# Swap by swap: a nanobody against a DUF59 domain-containing protein

The target is a DUF59 domain-containing protein.

Target sequence: MSTEEEIRNVLKQCYDPEIPVNIVDLGLVYGIEVKDKKVQVKMTLTAPGCPLAGFIVKDVEKKLKAIPGVDEADVQLVWDPPWSPDRMSDNAKKTLGFTR

Starting nanobody: QVQLQESGGGLVQPGSSLRLSCAASGFTSEYYSDHWVRQAPGKGPEWVSIISSGNGNINYATSVKGRFSISRDNPSKTLYLQMNSLRPEDSAVYYCARLDFYRDSSGRLYMEKYRGQGTQVTVSS

In silico complex, binder last:
């Protein structure tokens, strides 16, 4: 299992607080960079100006730092390109009831 | 005009049950999901349960699984949350919420979020 794959599996345990789908399946993760023992995650939110941004960022950083061999975890929030529901995985779309 | 309206909250003792209701009106989307979110004072919102429109997929947060039950009555357009074995940590404002999905003329998928005003649940000895 690659280091990036291990990071993604941990991120699948992080949820949007208002949408019952993990941030990977929502398509919020734009990039993962691993260098030495430092992980940087580039991600967005479903809407700009979300008052819950700090809560989500802290949860992601906490879970990433819990991975053995990870000393630092930084989350970078980005807003370009803006998120759209088409970024959701097929499983997320099914869970939310918009495909059959 | 779309509206979600919660009711059924109250002050109860630990171990009690409550049933929350959410009346939905004005929604026309064929594809949507209904869910409950709660927020305790000084905490971020916490997703509780979801039921989807198409095939009625139901999921619960681990903190409430086995104690809470979500259901929807489609003829009355009412969403329910049955809460059993209530604990003080379940105290929060409970919101019903809906995600509507539609495509525009270019085929781009849009999601709209709706949330009611909330109903207070207080579990206190």
């Amino acid at each position: 299992m690659s280091t990036e794959e291990e990071i993604r599996n941990v991120l699948k345990q992080c949820y949007d607080p208002e949408i019952p789908v993990n941030i990977v399946d929502l398509g919020l993760v734009y990039g993962i960079e691993v260098k030495d023992k430092k992980v940087q995650v580039k991600m967005t939110l479903t809407a700009p100006g979300c008052p819950l941004a700090g809560f989500i960022v802290k949860d992601v950083e906490k879970k990433l730092k819990a991975i053995p061999g990870v000393d630092e975890a930084d989350v970078q929030l980005v807003w370009d390109p803006p998120w759209s529901p088409d970024r959701m995985s097929d499983n997320a779309k099914k869970t939310l009831g918009f495909t059959r | 005009q779309v509206q979600l309206q919660e009711s059924g909250g109250g002050l109860v003792q630990p171990g009690s049950s409550l049933r929350l209701s959410c009346a939905a009106s004005g929604f026309t989307s064929e594809y949507y999901s209904d869910h409950w979110v709660r927020q305790a004072p000084g905490k971020g919102p916490e997703w509780v349960s979801i039921i989807s429109s198409g095939n009625g997929n139901i999921n619960y947060a681990t903190s409430v699984k086995g104690r809470f039950s979500i259901s929807r009555d489609n003829p009355s357009k009412t969403l329910y949350l049955q809460m059993n074995s209530l604990r003080p940590e379940d105290s929060a404002v409970y919101y019903c919420a809906r995600l509507d999905f539609y495509r525009d003329s270019s085929g781009r998928l849009y999601m709209e979020k709706y949330r009611g005003q909330g109903t207070q649940v207080t579990v206190s000895s």

All structures and outcomes here are computed predictions, not measurements, and real binding may differ.

## Step 1: R103N

Should we expect R103N, in the binder's CDR3 loop, to leave binding intact or change it?

Result: Leave it about intact, by prediction. R103 forms a salt bridge with target D86, whereas the shorter, neutral asparagine only grazes target F98 and R100. The bridge seems to be worth little, as is common for charge pairs open to water. The starting design remains the incumbent, the best design so far.

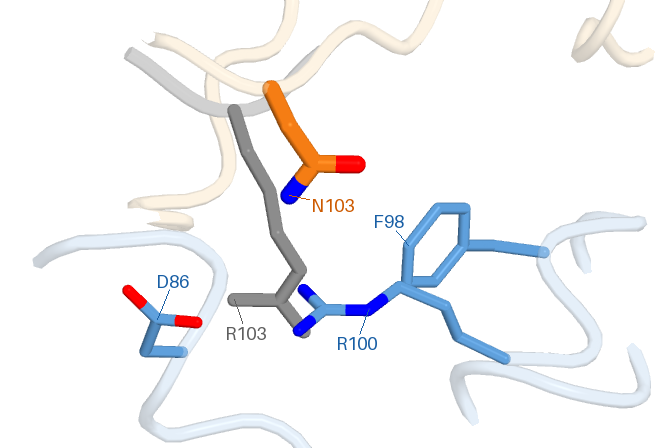
R103N near target D86, F98 and R100, with the old side chain gray, the new one orange and target residues blue. Here and below, any dashes link polar atoms that lie close in one sampled model; some don't hold up in repeat predictions, and the text doesn't count them.

## Step 2: K113H

Is the K113H variant, also changed in CDR3, predicted to bind less well than the incumbent?

Result: No, comparable binding is expected. Lysine pairs its charge with target E18 and leans on target I19; histidine simply rests against E18. The backbone hydrogen bond from binder L109 to target D86 also goes. These losses appear affordable, but with no gain the swap is set aside.

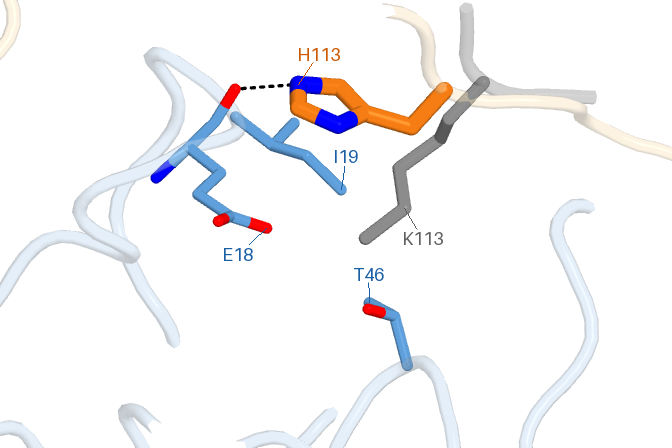
K113H with target E18, I19 and T46.

## Step 3: R108H

Where does the CDR3 variant R108H stand relative to the incumbent?

Result: Level with it in predicted binding. Either side chain only skims target D86, so this position probably contributes little. Binder R103 loses its salt bridge to D86, again at no evident cost. The incumbent stays.

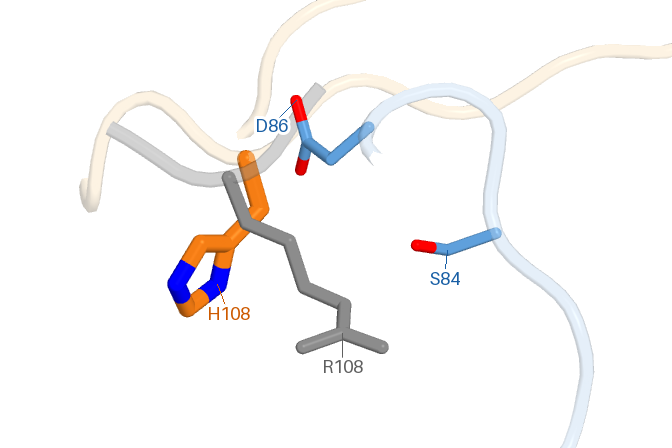
R108H beside target S84 and D86.

## Step 4: Y110L

Does Y110L, in CDR3, outperform the incumbent in predicted binding?

Result: No, they are predicted to perform alike. Tyrosine just brushes target P85, and leucine finds no lasting contact. The links from binder R103 and L109 to target D86 both disappear, further suggesting that D86 is no anchor. The swap is not kept.

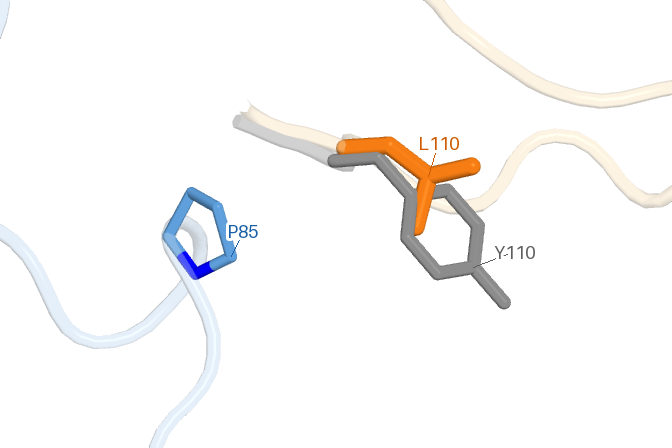
Y110L next to target P85.

## Step 5: S52R

How does S52R, in CDR2, bind compared with the incumbent?

Result: Much as the incumbent does, in the model. Serine hardly reaches target T95, L96 and G97. Arginine lies against G97 and hydrogen-bonds to the target backbone at K94 and T99, while binder S33 gains a bond to the backbone of L96. The cost of ordering a long side chain and stripping away its water may cancel these gains. Serine stays.

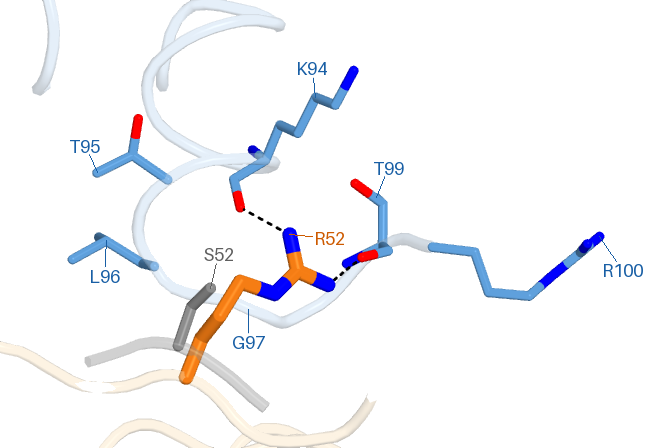
S52R among target K94, T95, L96, G97, T99 and R100.

## Step 6: L109V

What is the binding verdict on L109V, in CDR3?

Result: Favorable, with stronger predicted binding. Like leucine, valine sits against target P85 and F98. It also touches target D86, while its backbone hydrogen bond moves from D86 to target S84.

The effects spread. Binder Y32 and S33 gain hydrogen bonds to the target backbone at G97 and L96, and binder P45 meets target E18. In exchange, binder H35 loses its bond to the E18 backbone, binder L99 leaves target I19, and binder R103 gives up its salt bridge. Valine may let the whole nanobody settle a little differently. This variant becomes the incumbent.

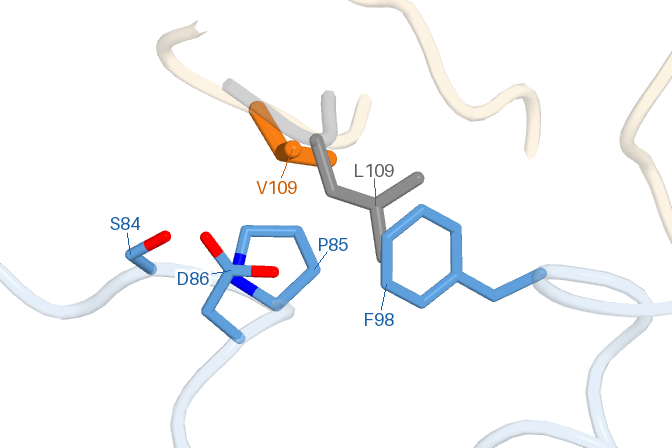
L109V with target S84, P85, D86 and F98.

## Step 7: S52F

Should we expect S52F, in CDR2, to preserve binding or alter it?

Result: Alter it, and the prediction is much worse. Serine lies at the fringe of target K94, T95 and G97. With phenylalanine the nanobody cannot be placed reliably, so there are no new contacts to interpret. Arginine is tolerated here in the starting design, which hints that a rigid, nonpolar ring is more troublesome than size alone. The swap is dropped.

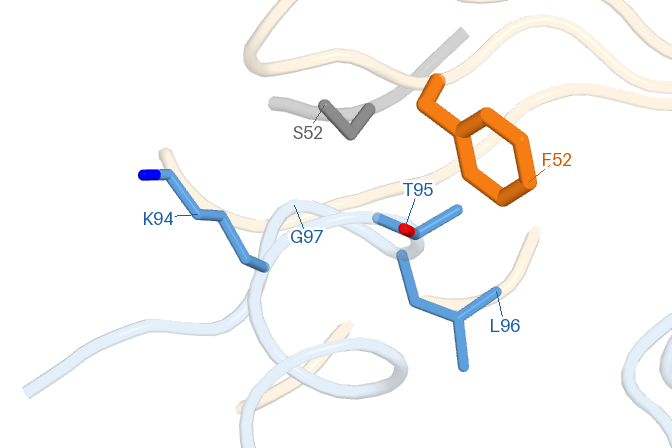
S52F near target K94, T95, L96 and G97.

## Step 8: F101M

Is weaker binding expected from F101M, in CDR3, than from the incumbent?

Result: Yes, far weaker binding is predicted. The ring nestles among target P85, M88, L96, G97 and F98, and methionine retains only F98. Binder Y32 and S33 lose their bonds to the target backbone and binder W47 leaves target E18, though binder L99 regains target I19. A slim, flexible chain apparently cannot fill the space of a broad ring. F101 stays.

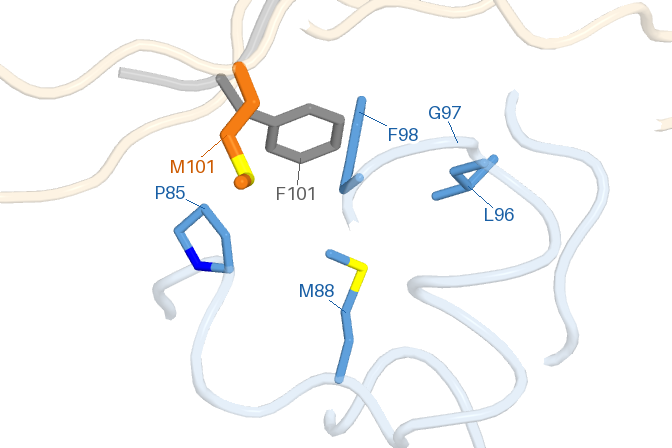
F101M among target P85, M88, L96, G97 and F98.

## Step 9: S33A

Where does S33A, in CDR1, place against the incumbent?

Result: Behind it in predicted binding. Alanine still touches target L96 but has no hydroxyl to bond with its backbone. Backbone bonds from binder Y32 to target G97 and from binder W47 to target P17 also vanish. Gains elsewhere, including a bond from binder H35 to target E18, seem not to compensate. The hydroxyl probably helps align the interface, and serine is retained.

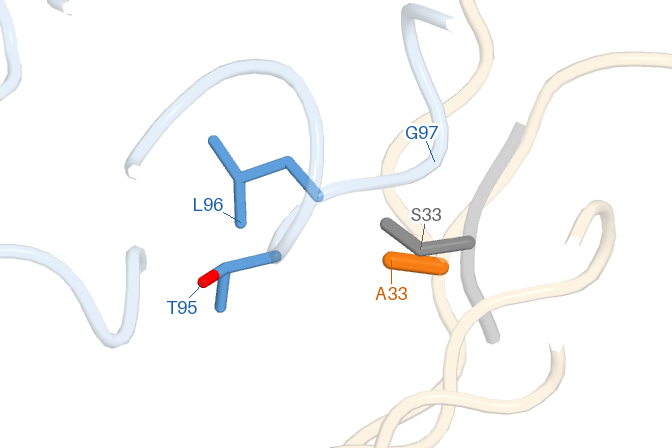
S33A beside target T95, L96 and G97.

## Step 10: I50V

Does the CDR2 swap I50V outperform the incumbent?

Result: Yes, it is predicted to bind better. Isoleucine touches target P20, T95 and L96; valine, one carbon smaller, keeps only P20. The contacts do not explain the gain, though relief of crowding is one possibility. I50V joins L109V in the incumbent.

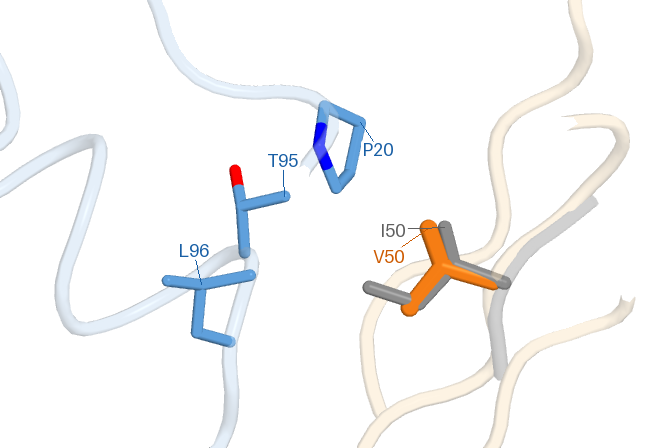
I50V with target P20, T95 and L96.

## Step 11: F101M

With V50 now in the binder, how does F101M compare with the incumbent?

Result: It is modelled as binding more weakly. Methionine holds target P85 and F98 but lacks the ring's contacts with M88, L96 and G97. Binder Y32 and S33 lose their backbone pairing with the target, despite a new bond from binder N55 to target T99. In both backgrounds, then, the CDR3 ring seems to support the grip of CDR1. The incumbent stands.

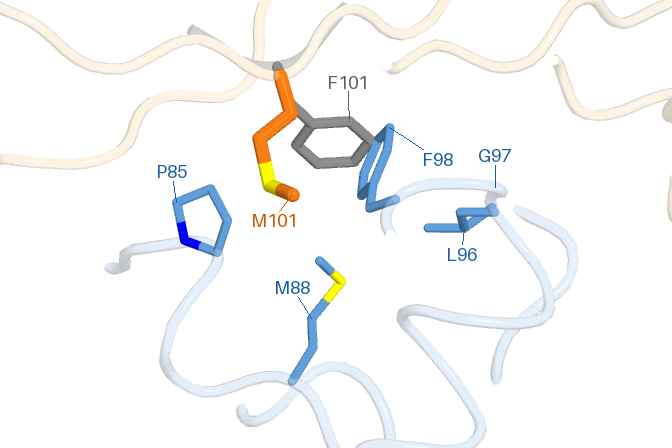
F101M alongside target P85, M88, L96, G97 and F98.

## Step 12: M111H

What is the verdict on M111H, in CDR3?

Result: Unfavorable, with much weaker predicted binding. Methionine fits against target T46 and W83. Histidine touches target W83 and P85 and even hydrogen-bonds to the backbone of T46. That bond is evidently not enough: the site may need a pliable, nonpolar chain where histidine offers a stiff, polar ring. M111 stays.

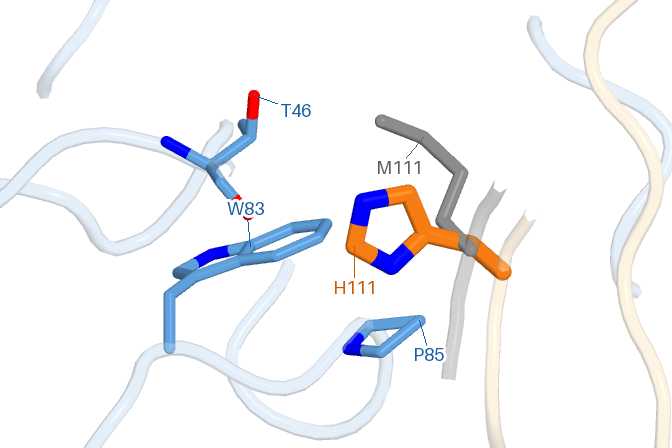
M111H with target T46, W83 and P85.

## Step 13: S33N

Should we expect binding to hold steady or shift with S33N, in CDR1?

Result: Shift, and sharply for the worse in the prediction. Serine sits against target L96, bonding to its backbone through both main chain and hydroxyl. Asparagine yields no trustworthy arrangement of the complex. Taken with S33A, this suggests that the position needs hydrogen bonding within a very small space. The swap is discarded.

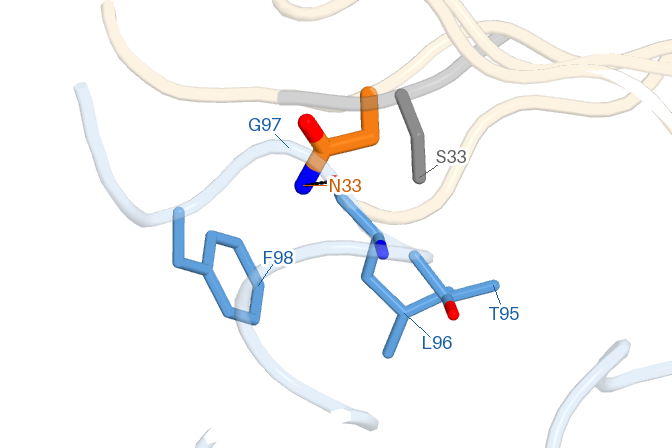
S33N near target T95, L96, G97 and F98.

## Step 14: M111I

Is the CDR3 variant M111I predicted to bind less well than the incumbent?

Result: Yes, much weaker binding is expected. Isoleucine keeps target W83 but loses T46. Binder K113 picks up target I19, while binder Y32 and S33 lose their backbone pairing and binder P45 leaves target E18. Being nonpolar seems insufficient, since isoleucine, like histidine, lacks methionine's unbranched reach. The incumbent is unchanged.

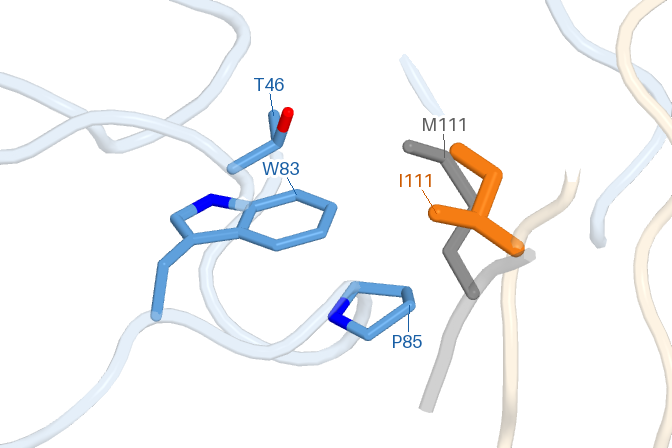
M111I beside target T46, W83 and P85.

## Step 15: L99G

Where does L99G, in CDR3, stand relative to the incumbent?

Result: Far behind, by prediction. Leucine presses against target L96; glycine has no side chain, and the model finds no dependable binding position. The swap probably leaves a gap in a nonpolar patch and may also loosen the loop. L99 is retained.

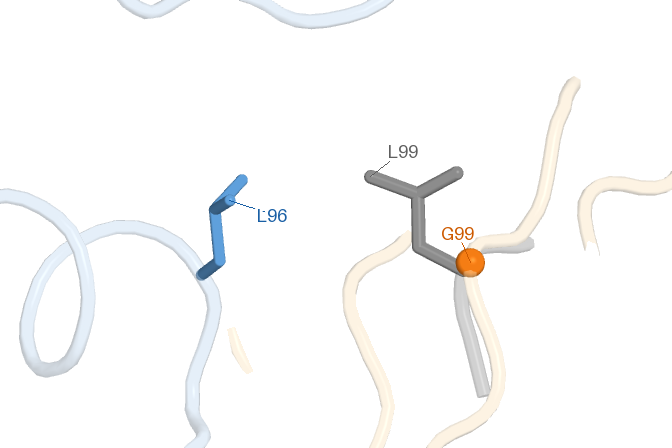
L99G next to target L96.

## Step 16: Y32F

Does Y32F, in CDR1, do better in predicted binding than the incumbent?

Result: Yes, it is predicted to outperform it. Both residues make the same backbone-to-backbone hydrogen bond with target G97, so the contacts leave the improvement unexplained. Removing the ring's hydroxyl might subtly change how the loop sits. Y32F is carried forward with I50V and L109V.

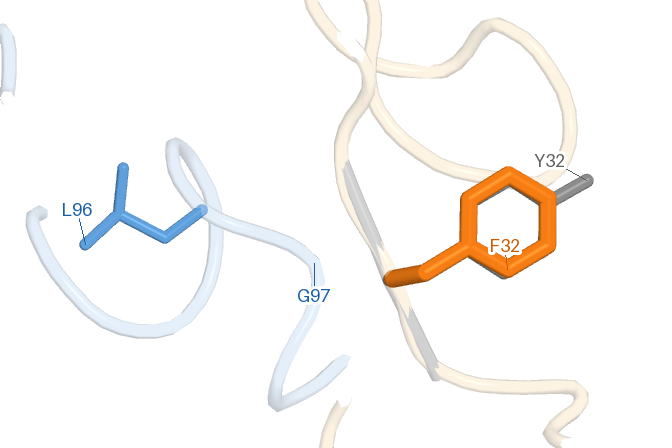
Y32F with target L96 and G97.

## Step 17: S53D

How does the CDR2 variant S53D bind compared with the incumbent?

Result: More weakly, in the prediction. Serine and aspartate both merely graze target G97, and binder N57 actually gains a bond to the backbone of target K94. No lost contact accounts for the decline; an unpartnered negative charge near the target backbone may be the cost. Serine stays.

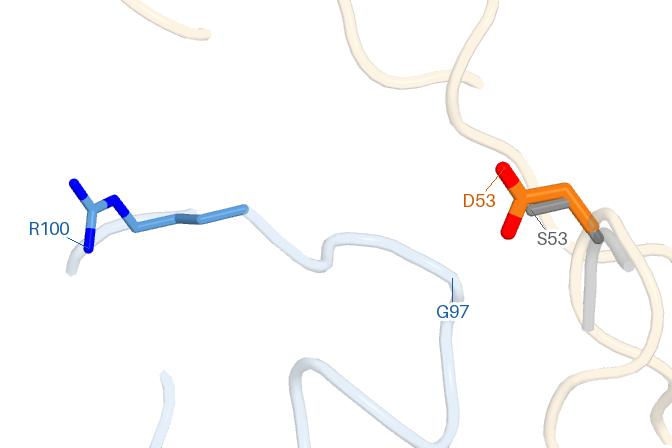
S53D near target G97 and R100.

## Step 18: V109W

What is the binding verdict on V109W, in CDR3?

Result: Indifferent, with no real predicted change. Tryptophan covers target P85 and F98 as valine does. Binder Y31, S53 and N57 gain contacts with target F98, G97 and K94 respectively, while binder P45 leaves target L52 and binder F101 leaves G97. Since so large a residue is tolerated, smallness alone is unlikely to explain valine's advantage over leucine. The incumbent keeps valine.

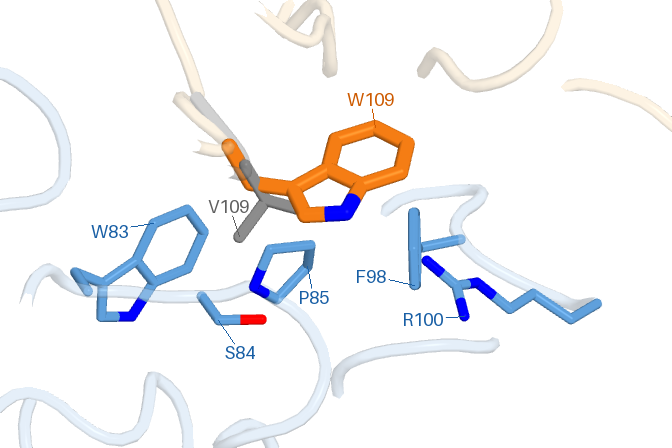
V109W with target W83, S84, P85, F98 and R100, the old binder overlaid on the new pose.

## The resulting design

The best design overall carries Y32F, I50V and L109V. It is predicted to bind far better than the start, and its interface is modelled with confidence.

Final sequence: QVQLQESGGGLVQPGSSLRLSCAASGFTSEYFSDHWVRQAPGKGPEWVSVISSGNGNINYATSVKGRFSISRDNPSKTLYLQMNSLRPEDSAVYYCARLDFYRDSSGRVYMEKYRGQGTQVTVSS

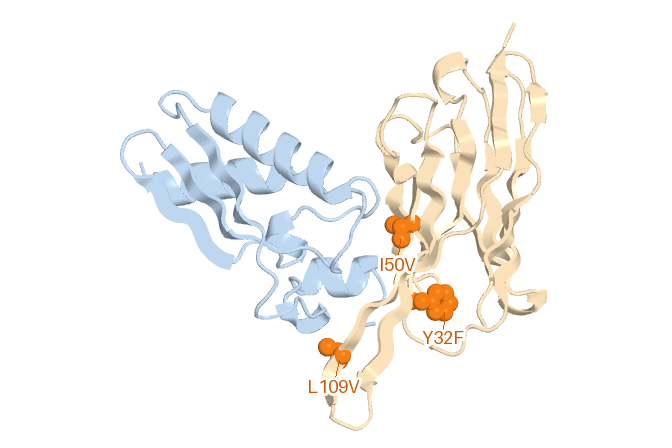
The whole final complex, with the target pale blue, the binder pale orange and side chains that differ from the start as orange spheres.

## What does this target want from a binder?

The predictions favor closely fitted nonpolar side chains in CDR3: leucine at 99 against target L96, phenylalanine at 101 among target P85, M88 and L96 to F98, and methionine at 111 against target T46 and W83. At binder 109, valine beats leucine and tryptophan matches valine. In CDR1 they favor phenylalanine at 32 and a small hydroxyl at 33, with both backbones paired to target G97 and L96.

Around the target's P17 to P20 loop, valine is preferred to isoleucine at binder 50. Binder H35, V37, P45 and W47 also meet this loop, though no swap tests them.

The salt bridges from binder 103 and 113 look dispensable in the starting design, and extra hydrogen bonds do not reliably help. The predictions argue against phenylalanine at binder 52, aspartate at 53, shrinking or enlarging S33, stripping L99 of its side chain or F101 of its ring, and putting a branched or rigid residue at 111.